# Nanobody variants against a DUF6306 domain-containing protein

The target is a DUF6306 domain-containing protein from Rhodospirillales.

Target sequence: MNAVDRKRAVSSDQNTDDHGDLRAPRFDGPLSDSELDELINLLIETIRAGAKVAAVFACRASCQNKRGMYLDIQADASKAIQTLSRLLKARGVEPSDATNGFFDRAMELPERADRIAFFLRGQSWLLATLREALPHLQDAEISAAFADCIEQVERNRERAQSYMNGL

Starting nanobody, numbered sequentially rather than by an antibody scheme: EVQLVESGGGVVQPGGSLRLSCAASGFTFSYYYMSWVRQAPGKGPEWVSAISDDGTLTYYADSVKGRFTISRDNSKNTLYLQMNSLRPEDTALYYCAKDLFPGGRNDFDISSQGTLVTVSS

Folding the sequences together gives this model.
Amino acid sequence: MNAVDRKRAVSSDQNTDDHGDLRAPRFDGPLSDSELDELINLLIETIRAGAKVAAVFACRASCQNKRGMYLDIQADASKAIQTLSRLLKARGVEPSDATNGFFDRAMELPERADRIAFFLRGQSWLLATLREALPHLQDAEISAAFADCIEQVERNRERAQSYMNGL
Amino acid sequence: EVQLVESGGGVVQPGGSLRLSCAASGFTFSYYYMSWVRQAPGKGPEWVSAISDDGTLTYYADSVKGRFTISRDNSKNTLYLQMNSLRPEDTALYYCAKDLFPGGRNDFDISSQGTLVTVSS
Repeated sequence: MNAVDRKRAVSSDQNTDDHGDLRAPRFDGPLSDSELDELINLLIETIRAGAKVAAVFACRASCQNKRGMYLDIQADASKAIQTLSRLLKARGVEPSDATNGFFDRAMELPERADRIAFFLRGQSWLLATLREALPHLQDAEISAAFADCIEQVERNRERAQSYMNGL
Repeated sequence: EVQLVESGGGVVQPGGSLRLSCAASGFTFSYYYMSWVRQAPGKGPEWVSAISDDGTLTYYADSVKGRFTISRDNSKNTLYLQMNSLRPEDTALYYCAKDLFPGGRNDFDISSQGTLVTVSS
């Protein structure tokens, strides 16, 4: 875990401020409409990227007893993406169909344990972002959707943590 | 408003030790992975270490592995870096940073003043 991340982190610090694929908004007051829409798409892309990472660490040949966990992770990620996409569509905004750089960074890690640890880092970032945004949301339907996503991401973090502990 | 205030830097001889602190406010500290980043004179920022939100996972750059120890106290909203066996190449301005997102390159938002560590005879 630590050795691979340390090497990657050192090599990545040479691209200061020119990599803008992921930025959390500031939570110092109500979000503007554009900030909210950008946040929701960032969340969608990050959840989708995380689901792809989970597929990689749930190895098919050696992981038959882990197949159920992978399917559960996919199901909860899909629910979260669907919920957030519905919010954007109701607002007249096209939901992103992309992943973001989280997947590519995870694939630079050669060890399965490091990829799982990186997935956990992403789930924790998602939870922090959702929880910090929640008090600044003005619409009850959007607030309820974020709360649902928090539950779904919490379950996926717990699933991945349990998998890591069993290694 | 997010505020990060570093302290504990100073001048130390090679082989010496320092402990840096970072006081956090304006956000829920316990939600976030935190990192130490340093910038040597004339160079770009270099990631040094990171720690998970609950403190159970730690990460180190190869250049500091075995010499530096990251820790946090969520009850005090404080991040720490214990630096032992210091070398002249550790001379830098040290910053703490909230983890903006682990998937991006150069995910450091350095808006604080940092704390200067000078390792020299």

Every structure and every effect described here is a computed prediction, with nothing measured in a lab.

## The CDR3 loop and its neighbours

What does Y59E+G103V do? Binder Y59 rests against target M1, while G103, in the binder's CDR3 loop, makes a backbone hydrogen bond to target R105.

Result: The mutant ranks far worse, and the starting design remains the parent. No reliable binding pose emerges. Glutamate may be a poor partner for methionine, or valine may disturb the loop, but the two effects cannot be separated.

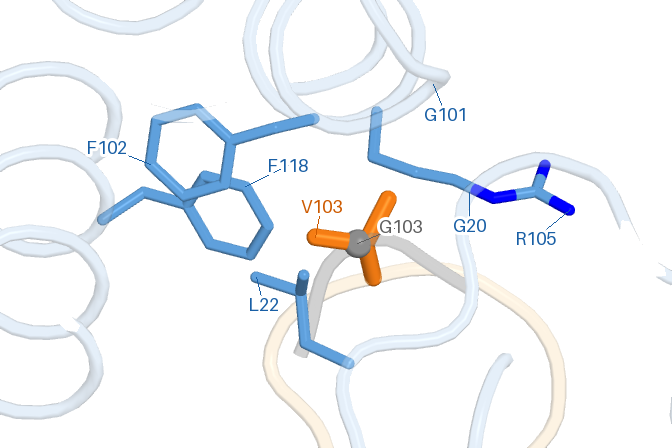
G103V, with the old residue in gray, the new one in orange, and target residues including L22, F102 and R105 in blue. Throughout, dashed lines are the polar contacts of just the one model drawn; some don't hold up in repeat predictions, and the text doesn't count them.

How does L100Y+F108N fare? Binder L100 only grazes target W125, and binder F108 has no consistent partner on the target.

Result: Predicted binding is much weaker, and the nanobody cannot be placed with confidence. The sparse original contacts do not explain this, although either residue might influence the loop's shape.

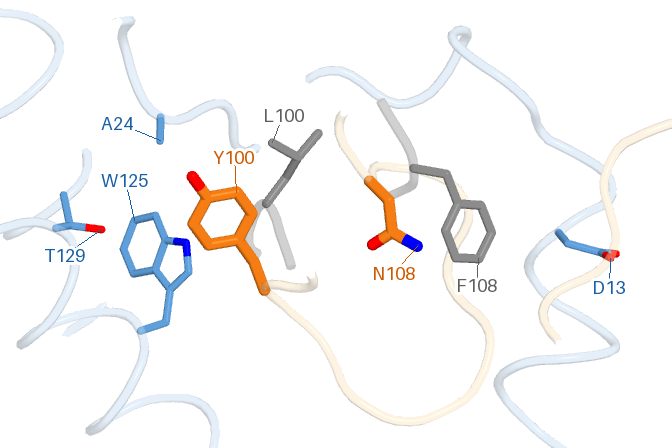
L100Y+F108N laid onto the parent's pose, with target D13, A24, W125 and T129.

What follows from L57Y+F101N? Binder L57 makes no lasting target contact, whereas binder F101 lies against target L22, T46, F102 and W125.

Result: The pair is predicted to be strongly deleterious, leaving the pose uncertain. A small, polar asparagine probably cannot cover this largely hydrophobic patch as a phenyl ring does, though L57Y may contribute too.

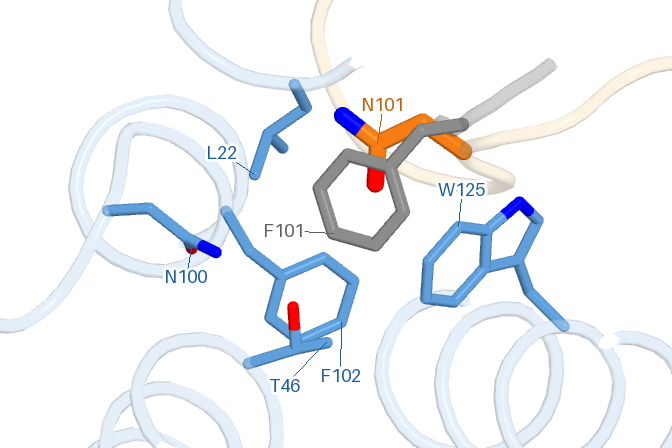
F101N superimposed on the parent's pose, among target L22, T46, F102 and W125.

What is the effect of F27R+L57G? Neither binder F27 nor binder L57 touches the target consistently.

Result: This mutant ranks far worse and has no dependable pose. Direct contacts offer no explanation. A phenylalanine at this position often supports an antibody's CDR1 loop from within, so a change in the binder's own structure is one possibility.

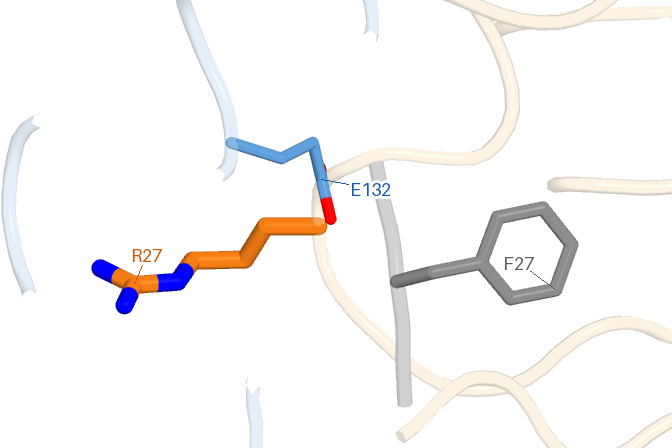
F27R laid onto the parent's pose, with target E132.

## CDR3 beside target R105

What happens with G103I+R105Q? The backbone of binder G103 hydrogen-bonds to target R105, and the binder's own R105 forms a salt bridge with target E108.

Result: The change is predicted to be neutral, so the parent is kept. In a shifted pose, binder I103 meets target L22, and binder Q105 brushes target S11, S12, Q14 and N15. Binder F101 trades target L22 for F118 and R121, binder P102 loses target F118, and binder Y32 gains a hydrogen bond to target E132. Gains and losses plausibly cancel, and position 103 can evidently hold a bulky residue in this setting.

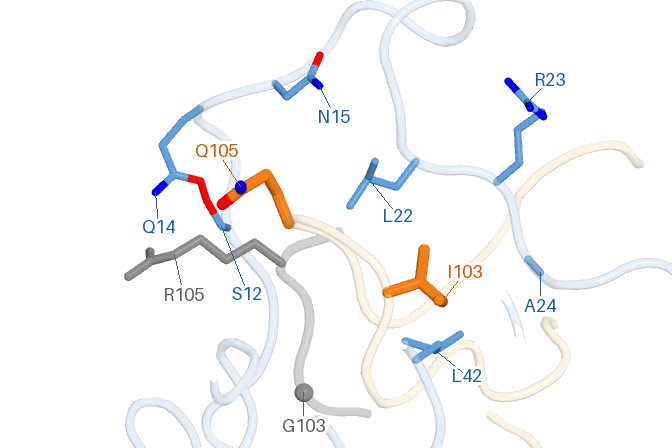
G103I+R105Q, with target S12, Q14, N15 and L22.

How does L100G+R105Q compare? Binder L100 sits at the edge of target W125, and binder R105 pairs with target E108.

Result: This mutant ranks far better and becomes the parent, carrying both mutations forward. Binder G100 still grazes target W125, while binder Q105 has no regular partner. As the pose moves, binder F101 leaves target L22 for L42 and N100, and binder P102 gains a backbone hydrogen bond to target R105. Glycine may let the loop settle differently, and glutamine may ease repulsion from the target's arginines, but neither mutation is tested alone.

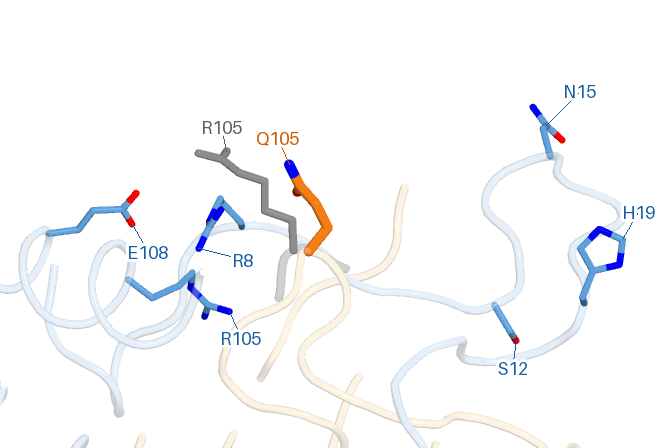
Binder mutation R105Q, with target R8, S12, R105 and E108.

## CDR1 and the first half of CDR3

What does Y31I+G103L do? Binder Y31 lies across target A128, R131 and E132, while binder G103 lightly touches target G101, F102 and R105.

Result: The mutant is predicted to bind far more weakly, with no trustworthy pose. Isoleucine may fail to replace tyrosine's broad contact with the target helix. Leucine could also crowd CDR3, though the earlier tolerance of isoleucine at 103 argues against size alone.

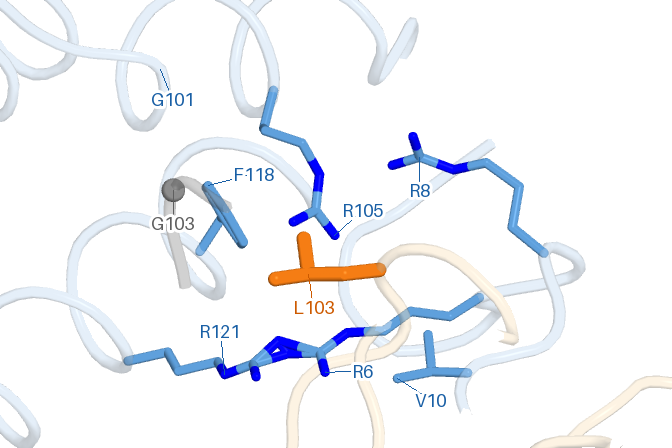
G103L placed on the parent's pose, with target G101, R105, F118 and R121.

What about D99W+F101E? Binder D99 forms a salt bridge with target R121, and binder F101 contacts target L42, T46, N100 and W125.

Result: These mutations are expected to hurt greatly, and the arrangement of the complex becomes uncertain. One removes a charge partner for arginine, while the other brings a charge to a mostly nonpolar patch. Either could account for the loss.

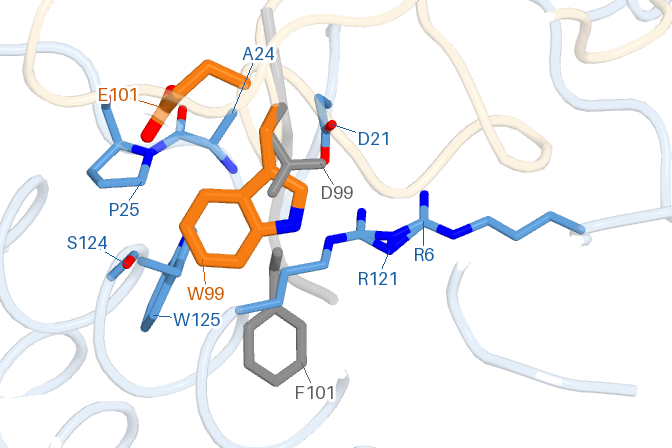
D99W+F101E laid onto the parent's pose, with target D21, R121, S124 and W125.

How does T28Y+P102M fare? Binder T28 hydrogen-bonds to target E132. Binder P102 nestles among target F102, F118, R121 and W125, with its backbone bonded to target R105.

Result: It ranks far worse, and no convincing pose is found. Flexible methionine may be a poor substitute for a compact ring that restrains the backbone, and tyrosine may be too long to reproduce threonine's hydrogen bond.

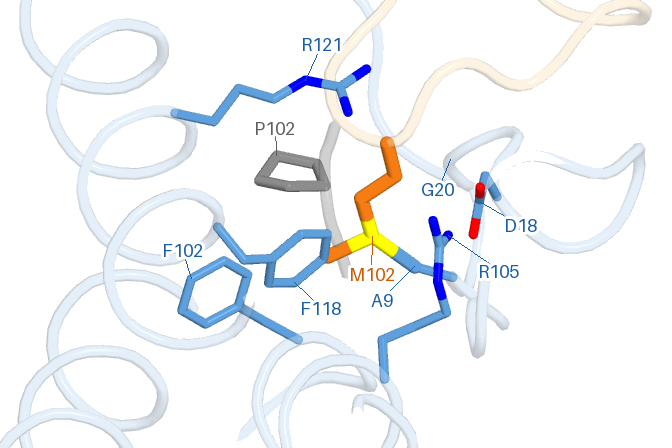
P102M, with target F102, R105, F118 and R121.

## CDR3 and the target's N-terminal loop

What follows from F101W+F108L? Binder F101 sits against target L42, T46, N100 and W125, while binder F108 just reaches target R6.

Result: Predicted binding is stronger, and both mutations pass into the new parent. Binder W101 keeps the old ring's partners, adds target D21 and hydrogen-bonds to target T46. Binder L108 rests on target V10. With the shift in pose, binder L57 meets target M164, and backbone hydrogen bonds link binder T28 to target E132 and binder Q105 to target D21. Tryptophan's larger ring and NH donor appear to suit a hydrophobic patch containing a threonine, although F108L may share the credit.

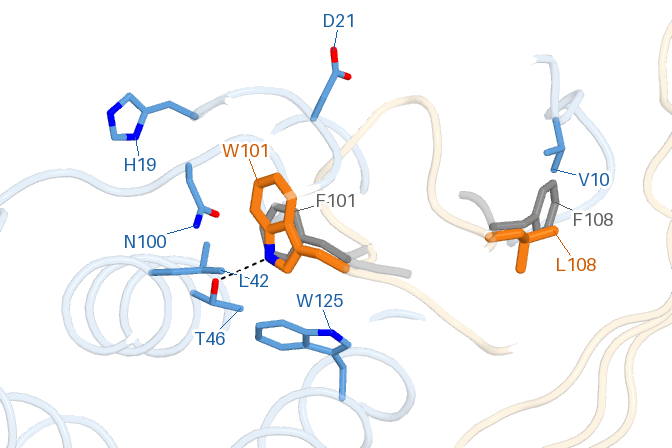
F101W+F108L, with target V10, D21, L42, T46 and W125.

What is the effect of G103S+L108R? Binder G103 skims target G101, F102 and R105, and binder L108 leans on target V10.

Result: The pair is predicted to be strongly deleterious. Binder S103 hydrogen-bonds to target D21, but binder R108 finds no stable partner. Binder W101 shifts from target L42 to F102, and binder P102 and G104 lose their backbone bonds to target R105. The new hydrogen bond apparently cannot offset these losses.

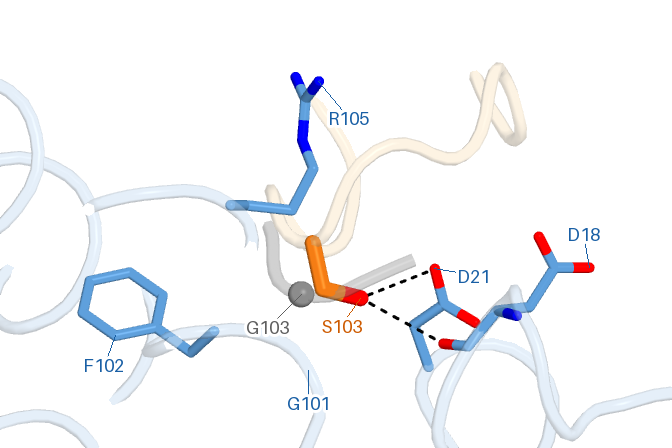
G103S, with target D21, G101, F102 and R105.

What happens with W101P+N106G? Binder W101 contacts target D21, L42, T46, N100 and W125, while binder N106 only brushes target S11 and D21.

Result: Predicted binding is far weaker. Binder P101 lies against target L22, R23, A24 and W125, and binder G106 has no regular contact. Binder P102 gains target G122 but loses its bond to target R105. The links from binder L57 to target M164 and binder Q105 to target D21 also disappear. Proline probably cannot fill tryptophan's space, and the extra glycine may loosen the loop.

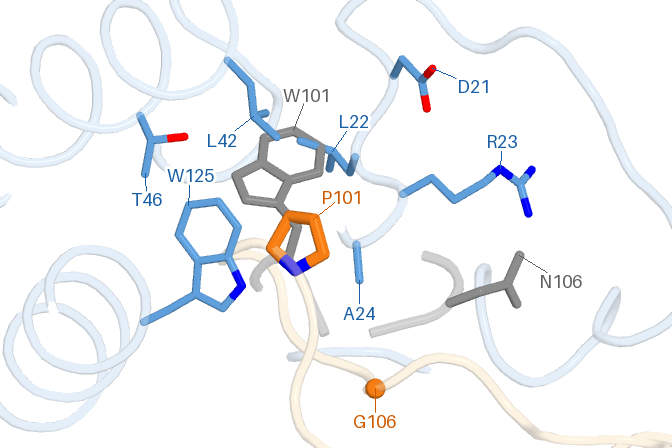
W101P+N106G, with target L22, R23, A24, L42 and W125.

How does G100E+G104A compare? Binder G100 is in slight contact with target W125, and the backbone of binder G104 hydrogen-bonds to target R105.

Result: The mutant ranks far worse. Binder E100 forms a salt bridge with target R23, and binder A104 keeps the backbone bond. However, the altered pose costs binder D107 its salt bridges to target R105 and R121, and binder Q105 its bond to target D21. Replacing either glycine may reshape the loop at the expense of this polar network.

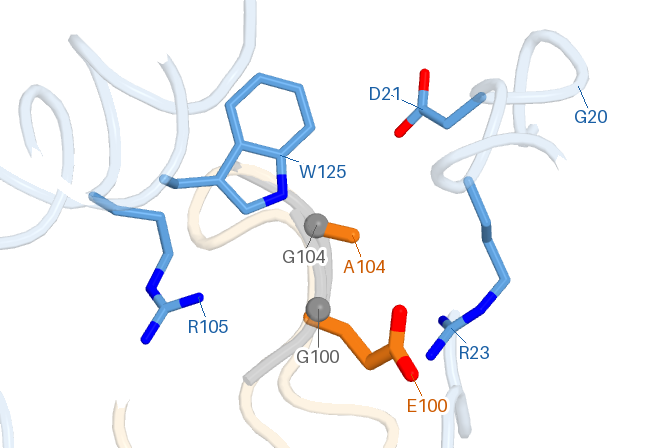
G100E+G104A, with target D21, R23, R105 and W125.

## The aromatic patch around target W125

What does W101F+P102A do? Binder W101 touches target D21, L42, N100 and W125 and hydrogen-bonds to target T46. Binder P102 contacts target F102, R105, F118, R121 and W125.

Result: The combination is expected to hurt severely, and its pose cannot be assigned reliably. Earlier parents hold a defined pose with F101, so suspicion falls on alanine's smaller surface and freer backbone, though P102A is not tested alone.

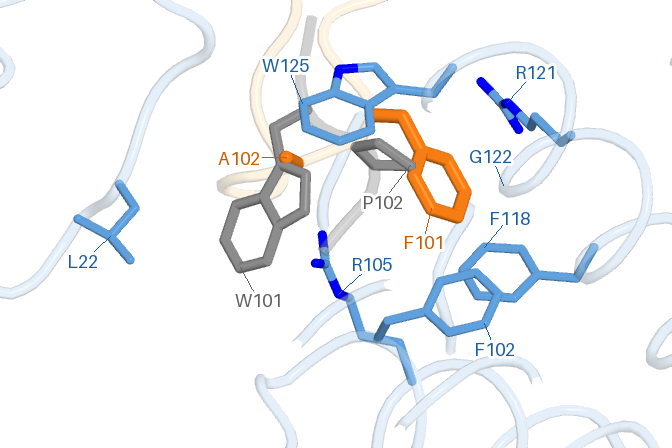
W101F+P102A, with target F102, F118, R121 and W125.

What about P102F+I110H? Binder P102 fits among target F102, F118, R121 and W125 and bonds to target R105, while binder I110 touches target V10.

Result: This mutant is predicted to bind much more weakly. The new phenylalanine retains only target F102 and F118, and binder H110 has no consistent partner. Binder W101 gains target F102, but binder T28 and Y32 lose hydrogen bonds to target E132, and binder L57 leaves target M164. The larger ring may displace the nanobody, with the lost valine contact adding to the cost.

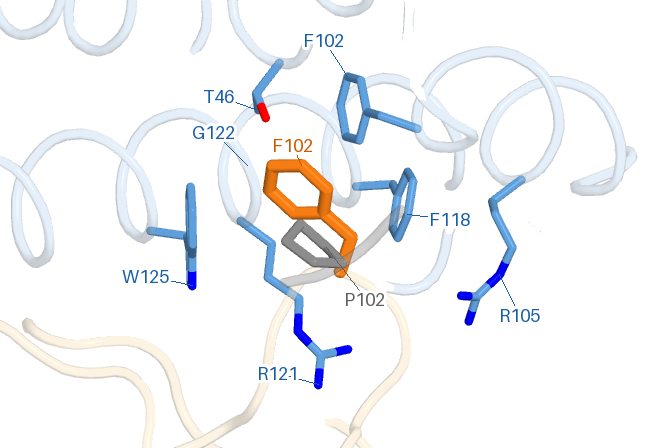
P102F, with target F102, F118, R121 and W125.

How does L57I+W101F fare? Binder L57 rests on target M164, while binder W101 lies against target D21, L42, N100 and W125 and hydrogen-bonds to target T46.

Result: It ranks worse, so the parent stays. Binder I57 only grazes target L120, and binder F101 contacts target L22, L42, T46 and W125 without a hydrogen bond. In the adjusted pose, binder D107 loses its salt bridge to target R105, and binder I110 leaves target V10. Both the missing indole NH and the altered branching at 57 may matter.

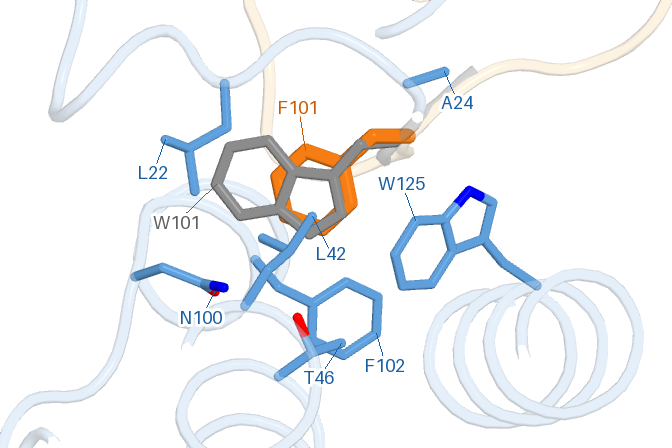
W101F, with target L22, L42, T46 and W125.

## What this target wants from a binder

The best design carries L100G+F101W+R105Q+F108L. It ranks far better than the start and has a confidently predicted interface.

Final sequence: EVQLVESGGGVVQPGGSLRLSCAASGFTFSYYYMSWVRQAPGKGPEWVSAISDDGTLTYYADSVKGRFTISRDNSKNTLYLQMNSLRPEDTALYYCAKDGWPGGQNDLDISSQGTLVTVSS

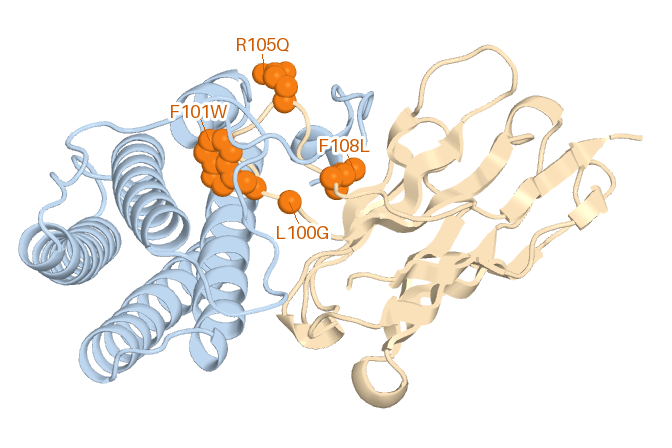
The whole final complex, with the target pale blue, the binder pale orange, and side chains that differ from the start as orange spheres.

The predictions favor a CDR3 with a large aromatic at 101, preferably tryptophan reaching target L42, T46 and W125, and a compact proline at 102 against target F102, F118 and W125. Binder D99 and D107 supply negative charge for target R121, with D107 also engaging target R105. Glycines at binder 100 and 104 and glutamine at 105 accompany the preferred loop pose.

Around this core, the predictions favor aliphatic side chains at binder 108 and 110 for target V10, and leucine at 57 for target M164. Binder T28, Y31 and Y32 bring hydroxyls and rings to the helix bearing target E132, while binder D53 pairs with target R157.

Because every mutant carries paired mutations, these preferences remain inferences. They argue against small or charged residues at binder 101, replacing binder P102, and gaining an isolated polar contact at the expense of the network around target R105 and R121.